The target is the cAMP-binding domain of CRP or of a regulatory subunit of cAMP-dependent protein kinases, from Acidobacteriaceae.

Target sequence: MQSGAGSLTTFQNTLLSHLPVDSIERLQLVKIELPLKREIEFPGDEIRYLFFLEAGAASMTTTFHDGKQVEVALCGSEAVLGASFLMGTRRSLNRVYMQIAGYGYRTKSAVAADEFKLHGEFHRLILRHNQTQFIQSAQTAGCNARHPIQQRLARWLLLCDDRVQGGPIRLAQESIADMLGSRRTSVSIEAGKLQKSGLISYKRGKILITDRRGLEAAACECYAAVRNDAQRYADDNWDLERPIPRTATRGAKGEPALNRRNCE

Starting nanobody (both chains are numbered sequentially): EVQLLESGGGEVQPGGSLRLSCAASGFTFSIGRSSWYRQAPGKQREWVSVILRDGETYYAESVKGRFTISRDNAKNTLYLQMSSLRAEDTAVYYCAKIVNIRVLFALTYWGQGTLVTVKP

Predicted starting complex, target first:
Amino acid sequence: MQSGAGSLTTFQNTLLSHLPVDSIERLQLVKIELPLKREIEFPGDEIRYLFFLEAGAASMTTTFHDGKQVEVALCGSEAVLGASFLMGTRRSLNRVYMQIAGYGYRTKSAVAADEFKLHGEFHRLILRHNQTQFIQSAQTAGCNARHPIQQRLARWLLLCDDRVQGGPIRLAQESIADMLGSRRTSVSIEAGKLQKSGLISYKRGKILITDRRGLEAAACECYAAVRNDAQRYADDNWDLERPIPRTATRGAKGEPALNRRNCE
Amino acid sequence: EVQLLESGGGEVQPGGSLRLSCAASGFTFSIGRSSWYRQAPGKQREWVSVILRDGETYYAESVKGRFTISRDNAKNTLYLQMSSLRAEDTAVYYCAKIVNIRVLFALTYWGQGTLVTVKP
């Protein structure tokens, strides 16, 4: 039975909740508050810490030479920020900052590296986390290149709504247009249409999703794709000893085309 | 696992009032957002009202001033007080509970619905 019974049940972070007590203790976790706009990583800076979110969400952005940025991932309690250090990236390539206020735990990057080298549960879970983040960013890249702004806005709002626990979405100073890589006027027009349809209500720096079912219908298929992959990770899909699911070859192609009308 | 059970539907005259209830059970996530939807015969399900975690409420334009959403968190019960009912309010009313599972995703759970008929 677990030593310190109950400590594993107190973590909201997906990775921490699956770690044995020994690994938790070796990580030397420090609880921290993560207010809106808190910078986690900045391009070119040394990655000194890894962060495990319990609540809230961080935007990971690509920043360009002209100072513009585009969000490539929205990272919630499933995520470990700074995990690229374990993959050999000593200095950040992305900006990472708190989009939705919350809290979490941090550990020093060197301490995390020592745990990673043990090739235990921490090692396995970090690799699965990185695959899930890759899938989100890959889906986002395709979506931003192919889908209309209104559908992408609905997608982004739903991903945020998943992390506010029934409250409003409070915006960081960066505009939604920046997150979507779109013009501000275009985003404002499409947000106005969503509001006139009764799907959202926004006031002075916050957005309230009023009709979530309607907003899900307005989103592109990419919201469901990202959500479903992250859920597989959270549920238990990293166990390589499990049988490979039966539907990989037969069900993968023919059925989903009917459900993609909202995207394209 | 969340279960939602609506009650309080029935027949009423134009101008009348009804109070709908929705009892929630089987979940550990008491914080969340709760909504009423309705579906008239031959029409798509439409949003009626929502109450947010902090208690703030919003209403569809067609029901503002006539309907009041409320909840009792201790009983996990959602209410819809309907007044000044009209023929166009005739529909099956559904409650919906939006909760986060493991703080990762919002999921929507639906009740089976309760019929409200406003007789001409």
């Amino acid at each position: 039975m677990q030593s310190g019974a109950g400590s594993l049940t107190t973590f909201q972070n997906t990775l921490l909740s699956h770690l044995p007590v020994d690994s938790i203790e070796r990580l030397q976790l420090v609880k921290i508050e993560l207010p809106l706009k808190r910078e986690i990583e900045f391009p070119g800076d040394e990655i000194r810490y890894l962060f495990f979110l319990e609540a809230g969400a961080a935007s990971m952005t690509t920043t360009f030479h002209d100072g513009k940025q585009v969000e490539v991932a929205l990272c919630g309690s499933e995520a470990v920020l700074g995990a690229s250090f374990l993959m050999g990236t000593r200095r950040s390539l992305n900006r990472v900052y708190m989009q939705i206020a919350g809290y979490g735990y941090r550990t020093k990057s060197a301490v995390a590296a020592d745990e990673f080298k043990l090739h235990g549960e921490f090692h396995r879970l970090i690799l699965r986390h990185n695959q899930t983040q890759f899938i989100q960013s890959a889906q986002t890249a395709g979506c931003n290149a192919r889908h209309p702004i209104q559908q992408r806005l609905a997608r982004w709002l739903l991903l945020c709504d998943d992390r506010v626990q029934g409250g409003p979405i409070r915006l960081a100073q960066e505009s939604i247009a920046d997150m979507l890589g779109s013009r501000r006027t275009s985003v404002s027009i499409e947000a106005g249409k969503l509001q006139k349809s009764g799907l959202i209500s926004y006031k002075r720096g916050k957005i309230l999703i009023t009709d979530r079912r309607g907003l899900e219908a307005a989103a592109c298929e990419c919201y469901a794709a990202v959500r479903n992959d992250a859920q597989r990770y959270a549920d238990d899909n990293w166990d390589l000893e499990r049988p490979i699911p039966r539907t990989a070859t037969r069900g993968a192609k023919g059925e989903p085309a009917l459900n993609r009308r909202n995207c394209e | 696992e969340v279960q939602l059970l609506e009650s309080g539907g029935g027949e009423v005259q134009p101008g009348g009032s009804l109070r709908l209830s929705c009892a929630a059970s089987g979940f550990t996530f008491s914080i969340g957002r709760s909504s009423w939807y309705r579906q008239a015969p031959g029409k798509q399900r439409e949003w009626v009202s929502v109450i947010l975690r902090d208690g703030e409420t919003y209403y569809a334009e067609s029901v503002k001033g006539r309907f009041t959403i409320s909840r009792d968190n201790a009983k996990n019960t959602l209410y819809l007080q309907m007044s000044s009912l009209r023929a166009e309010d005739t529909a099956v009313y559904y409650c919906a509970k939006i909760v986060n599972i493991r703080v990762l995703f919002a999921l929507t759970y639906w009740g089976q619905g309760t019929l409200v008929t406003v007789k001409p």

All structures here are computer models, and the effects on binding are predicted by scoring them, not measured.

Q: What does L52Y/R53A/F105Y/A106L do to the starting nanobody?

A: Predicted binding is greatly improved, and this variant becomes the reference. In CDR2, Y52 lies against target G166, G167, P168 and L208, where leucine only grazed the surface, while A53 gives up hydrogen bonds to the backbone of target Q165 and G166. In CDR3, Y105 leaves target D162, R227 and A230 for Q231 and a hydrogen bond to D235. L106 trades alanine's contacts with target D162 for packing against D161 and R212.

The nanobody shifts, and its D54 and E56 form salt bridges with target R170. Fuller packing at 52 and 106 plausibly helps, but no mutation can be credited alone.

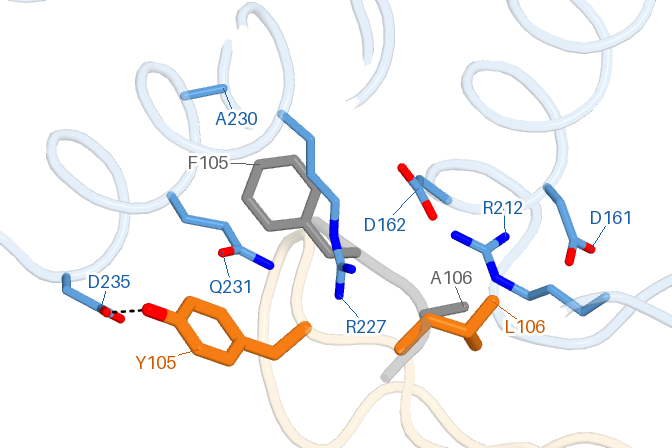
F105Y/A106L, with old side chains in gray, new ones in orange, and target residues including D161, R212, Q231 and D235 in blue. Each close-up shows one of several predicted models, with close polar atoms joined by dashes; the text goes by what most predictions agree on, which may be fewer bonds.

Q: How does V103Y, in CDR3, compare with this reference?

A: It is inferior by the score. Tyrosine rests on target E78 just as valine does, but the pose moves and the binder's L104 loses its backbone hydrogen bond to target Q231. The larger ring may displace the loop without gaining a new partner.

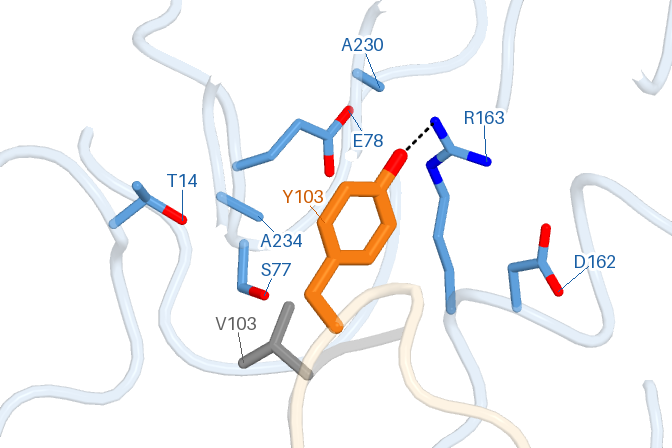
V103Y near target T14, S77, E78 and A234.

Q: What is the effect of Y59Q/L106H?

A: The modelled interaction gets much weaker. In CDR2, Q59 loses a marginal contact with target K203. H106 still meets target D161 and R212 and adds hydrogen bonds to D162 and R212, yet the binder shifts and its L104 leaves target R163. The new bonds may not repay the cost of burying a polar ring, though Y59Q could also contribute.

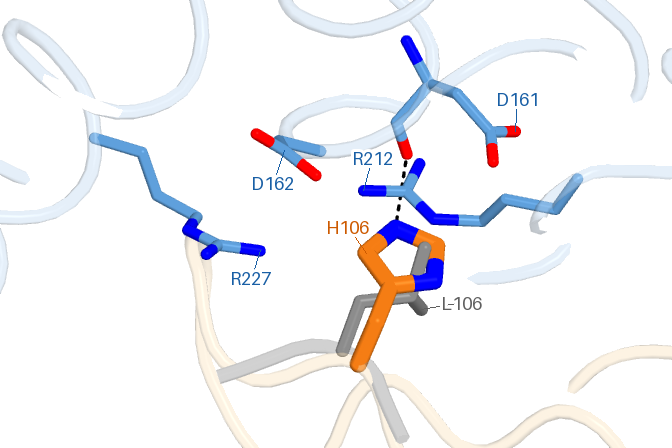
L106H among target D161, D162, R212 and R227.

Q: How does V103P fare?

A: It is expected to help, and P103 enters the reference. Valine's packing against target E78 gives way to glancing contacts with target Q12, T14 and S77, which does not explain the gain. Proline restricts the backbone and might suit the loop's shape in this particular design.

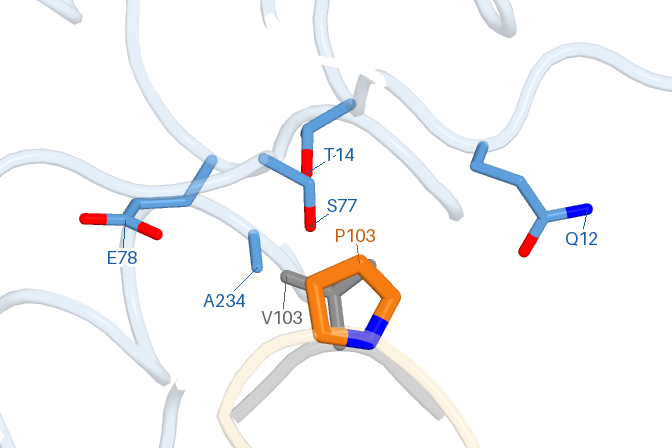
V103P beside target Q12, T14, S77 and E78.

Q: What follows from Y58F/L104F/L106P/L107I?

A: Predicted binding is reduced, so the reference stands. Without a hydroxyl, F58 in CDR2 loses the hydrogen bond to target K206. P106 keeps target R212 but loses D161, and I107 drops a faint contact with target C263. In the shifted pose, F104 additionally reaches target D162 and R227, and binder N100 bonds to the backbone of target D161. These gains apparently fail to offset the losses.

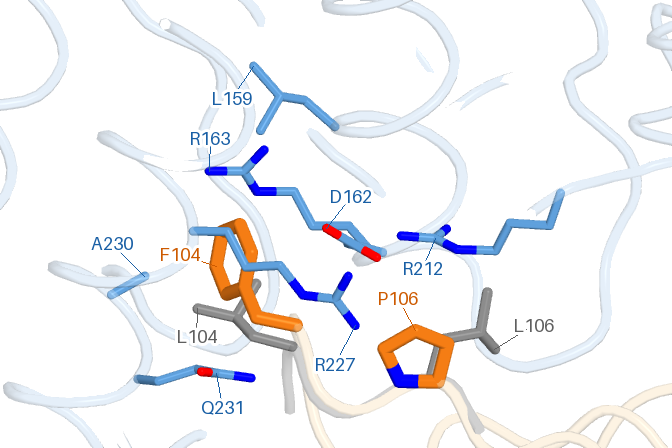
L104F/L106P with target D162, R163, R212, R227 and Q231.

Q: What happens with G32L/D54S?

A: The modelled interaction gets stronger, and both mutations are carried forward. S54 exchanges aspartate's salt bridge with target R170 for hydrogen bonds to the backbone of target G166, made through both its own backbone and its side chain. L32, in CDR1, only brushes target Q165 and G166, as glycine did. Binder A53, Y58 and I98 gain packing against target G166, P168 and R212, respectively. A small, neutral serine may let CDR2 settle closer to the target loop, although its effect is not separated from that of L32.

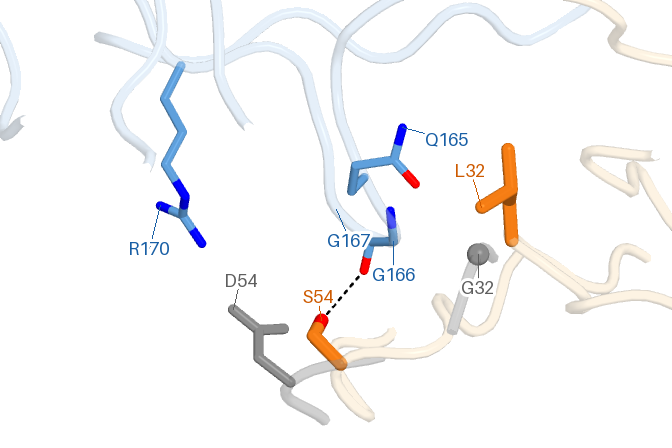
G32L/D54S around target Q165, G166, G167 and R170.

Q: Where does L32G/Y52D/Y105L/L106F stand against the reference?

A: By the score, it is far inferior. D52 merely skims the target patch around P168 and L208 that tyrosine covered. L105 hardly reaches target Q231, and F106 retains target R212 but loses D161 and D162. Position 32 stays peripheral as the pose shifts. Placing a short, charged side chain on a largely nonpolar patch is a likely cost, alongside the thinner CDR3 packing.

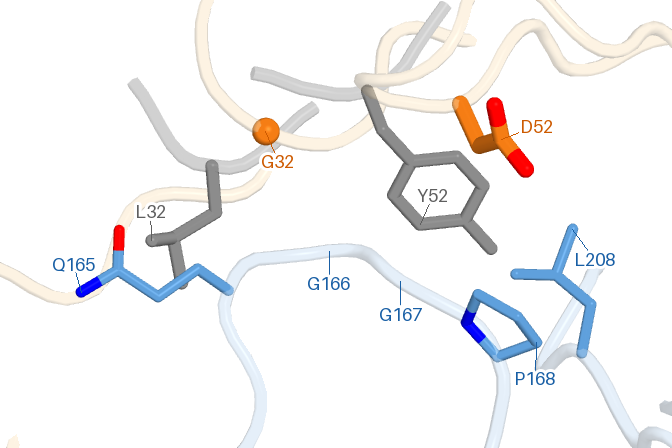
L32G/Y52D by target Q165, G166, P168 and L208.

Q: What does L106G/T108R do?

A: It is expected to hurt badly, and the model cannot place the variant reliably. Glycine removes the side chain that sat against target D161, D162 and R212, and makes CDR3 more flexible. T108 had no lasting target contact. Losing the leucine is a plausible cause, but the added arginine cannot be excluded.

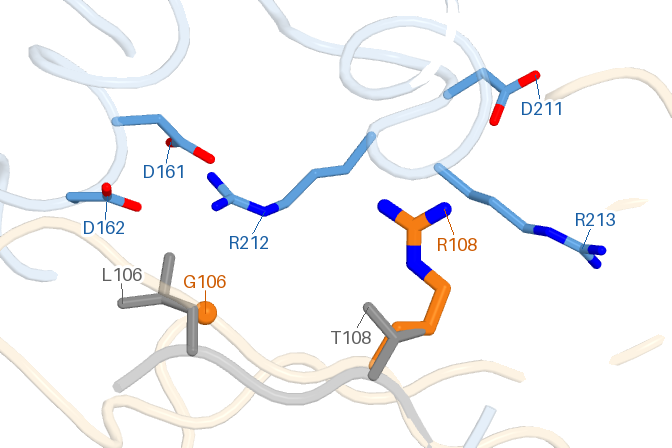
L106G/T108R laid onto the reference pose, near target D161, D162, R212 and R213.

Q: How does L32S/R33G/E56Y/L104F compare?

A: Predicted binding is sharply reduced, with no trustworthy pose from which to read new contacts. In the reference, R33 in CDR1 pairs with target D161, and E56 in CDR2 with target R170. Neither replacement can form a salt bridge, which may explain the result. The variant also alters the peripheral L32, as well as L104, which lay against target E78, D162 and R163.

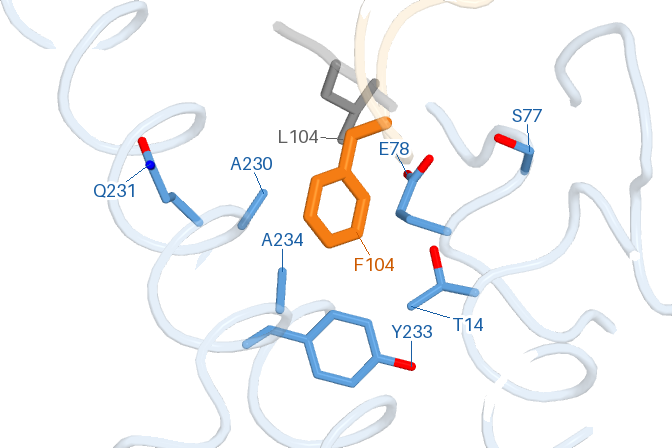
L104F near target E78, A230, Q231 and A234.

Q: What comes of L32I/L106I?

A: The modelled interaction gets weaker. I32 remains at the fringe, by target V164 and G166. I106 holds target D162 and R212 but loses D161, and binder I98 comes away from target R212, although binder L104 gains target A230. Isoleucine branches closer to the backbone than leucine, so shape may matter here as well as hydrophobicity.

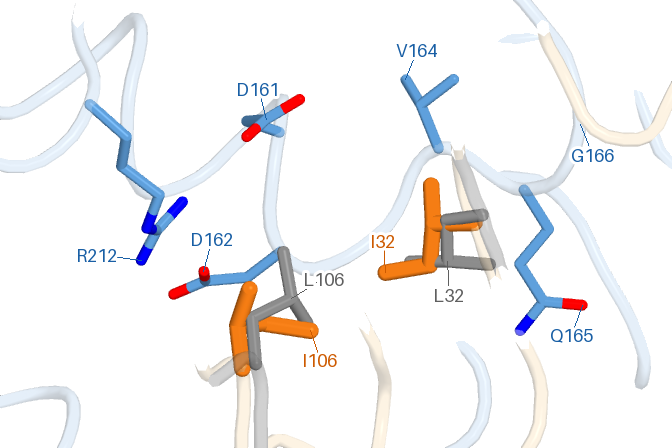
L32I/L106I with target D161, D162, V164, G166 and R212.

Q: What is the result of Y52L/S54D/I98L/Y105F?

A: This variant is far inferior by the score. L52 keeps target L208 but loses the G166 to P168 loop, and D54 lacks serine's hydrogen bonds to target G166. The pose shifts, though in CDR3 L98 and F105 still meet target R212 and Q231, respectively. The pattern points to a loosened CDR2 as the likelier cause.

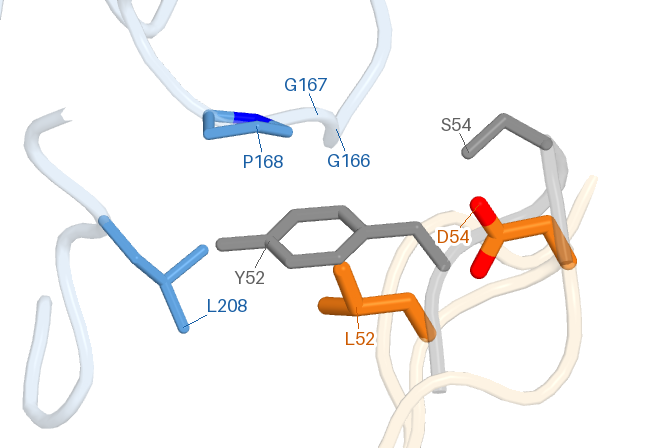
Y52L/S54D beside target G166, G167, P168 and L208.

Q: What happens when P103V is made in the current reference?

A: Predicted binding is essentially unchanged, and P103 stays. Valine settles against target A234, which proline only grazes, while binder Y37 loses packing with target T210. Proline's earlier advantage therefore seems to depend on the surrounding design.

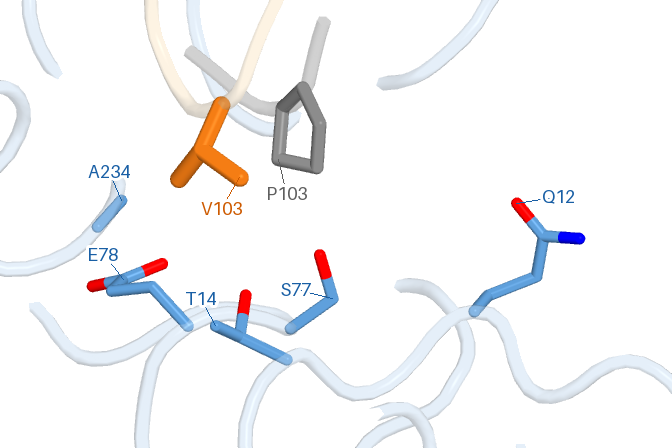
P103V near target T14, E78 and A234.

Q: How does Y52H/A53L/L104D/L106N fare?

A: The combination is expected to hurt. As the binder shifts, H52 keeps target L208 and bonds to the backbone of I209, but leaves the G166 loop, which L53 touches only lightly. D104 loses target D162, R163 and Q231, remaining beside the similarly charged E78. N106 hydrogen-bonds with target D161 and D162 but loses R212. Polar contacts again appear to be a poor substitute for packing.

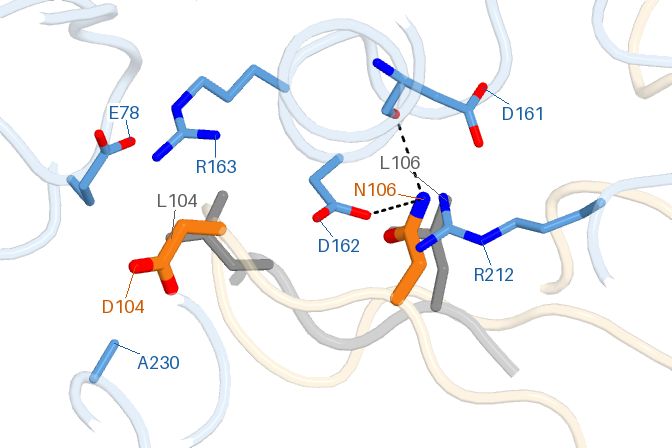
L104D/L106N among target E78, D161, D162, R163 and R212.

Q: What is the effect of I101D/Y109D, both in CDR3?

A: The modelled interaction gets much weaker. Neither position has a persistent target contact before or after, so the contacts offer no explanation. The added negative charges might disturb the loop or be repelled by acidic parts of the target.

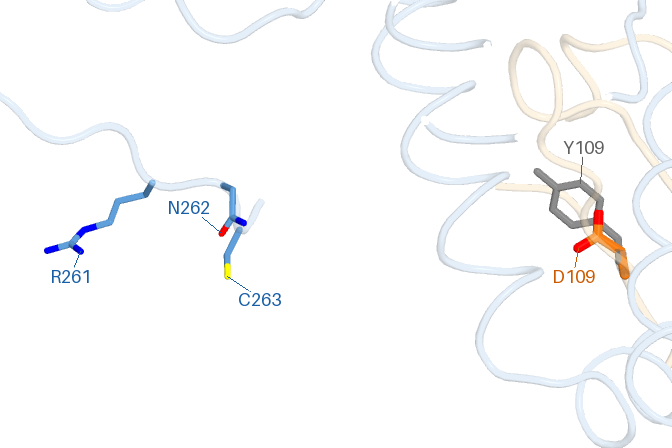
Y109D with target R261, N262 and C263.

Q: What does L32F/R33Q/A53S/T108S do?

A: Predicted binding is greatly reduced, and no dependable pose emerges. Neutral glutamine cannot reproduce the salt bridge from R33 to target D161. Of the other replaced residues, A53 rested on target G166, while L32 and T108 made little or no contact. Both variants lacking R33 lose a clear pose, which suggests that it matters, although each carries other mutations.

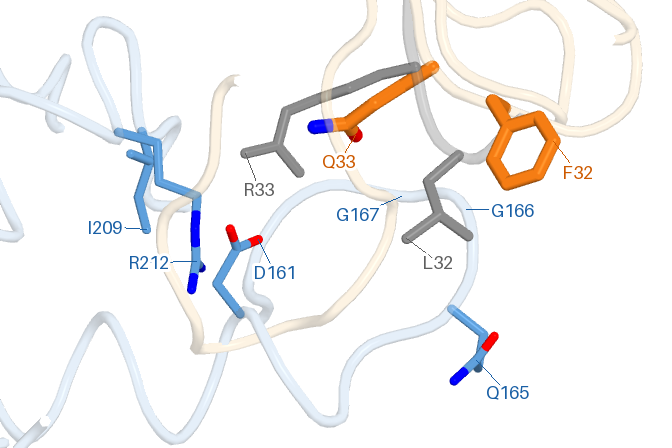
L32F/R33Q laid onto the reference pose, near target D161, Q165, G166 and R212.

The best design carries G32L/L52Y/R53A/D54S/V103P/F105Y/A106L. Its interface is modelled with confidence, and its predicted binding is greatly improved over the start.

Final sequence: EVQLLESGGGEVQPGGSLRLSCAASGFTFSILRSSWYRQAPGKQREWVSVIYASGETYYAESVKGRFTISRDNAKNTLYLQMSSLRAEDTAVYYCAKIVNIRPLYLLTYWGQGTLVTVKP

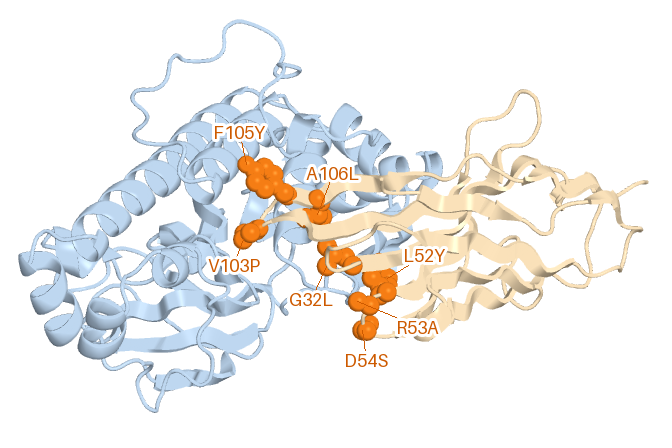
The final complex, with the target in pale blue, the binder in pale orange and side chains that differ from the start as orange spheres.

The predictions favor a binder whose CDR2 covers the target's G166 to P168 loop and L208: a broad aromatic Y52, a small A53, an S54 that bonds to the target backbone, and Y58 with its hydroxyl reaching target K206. In CDR3 they favor leucine at 106 against target D161, D162 and R212, whose charged side chains also offer carbon surface for packing. Binder I98, L104 and Y105 extend this packing to target R212, E78 and Q231, respectively, while framework Y37 and W47 meet target T210. Complementary charges complete the site, pairing binder R33, E56 and R102 with target D161, R170 and D235.

The predictions disfavor variants that remove R33, shrink Y52 or replace L106, though all of that evidence comes from combined mutations. They also argue against tyrosine at binder position 103 and aspartates placed together at 101 and 109. Extra hydrogen bonds are not expected to help reliably when packing is lost to make them.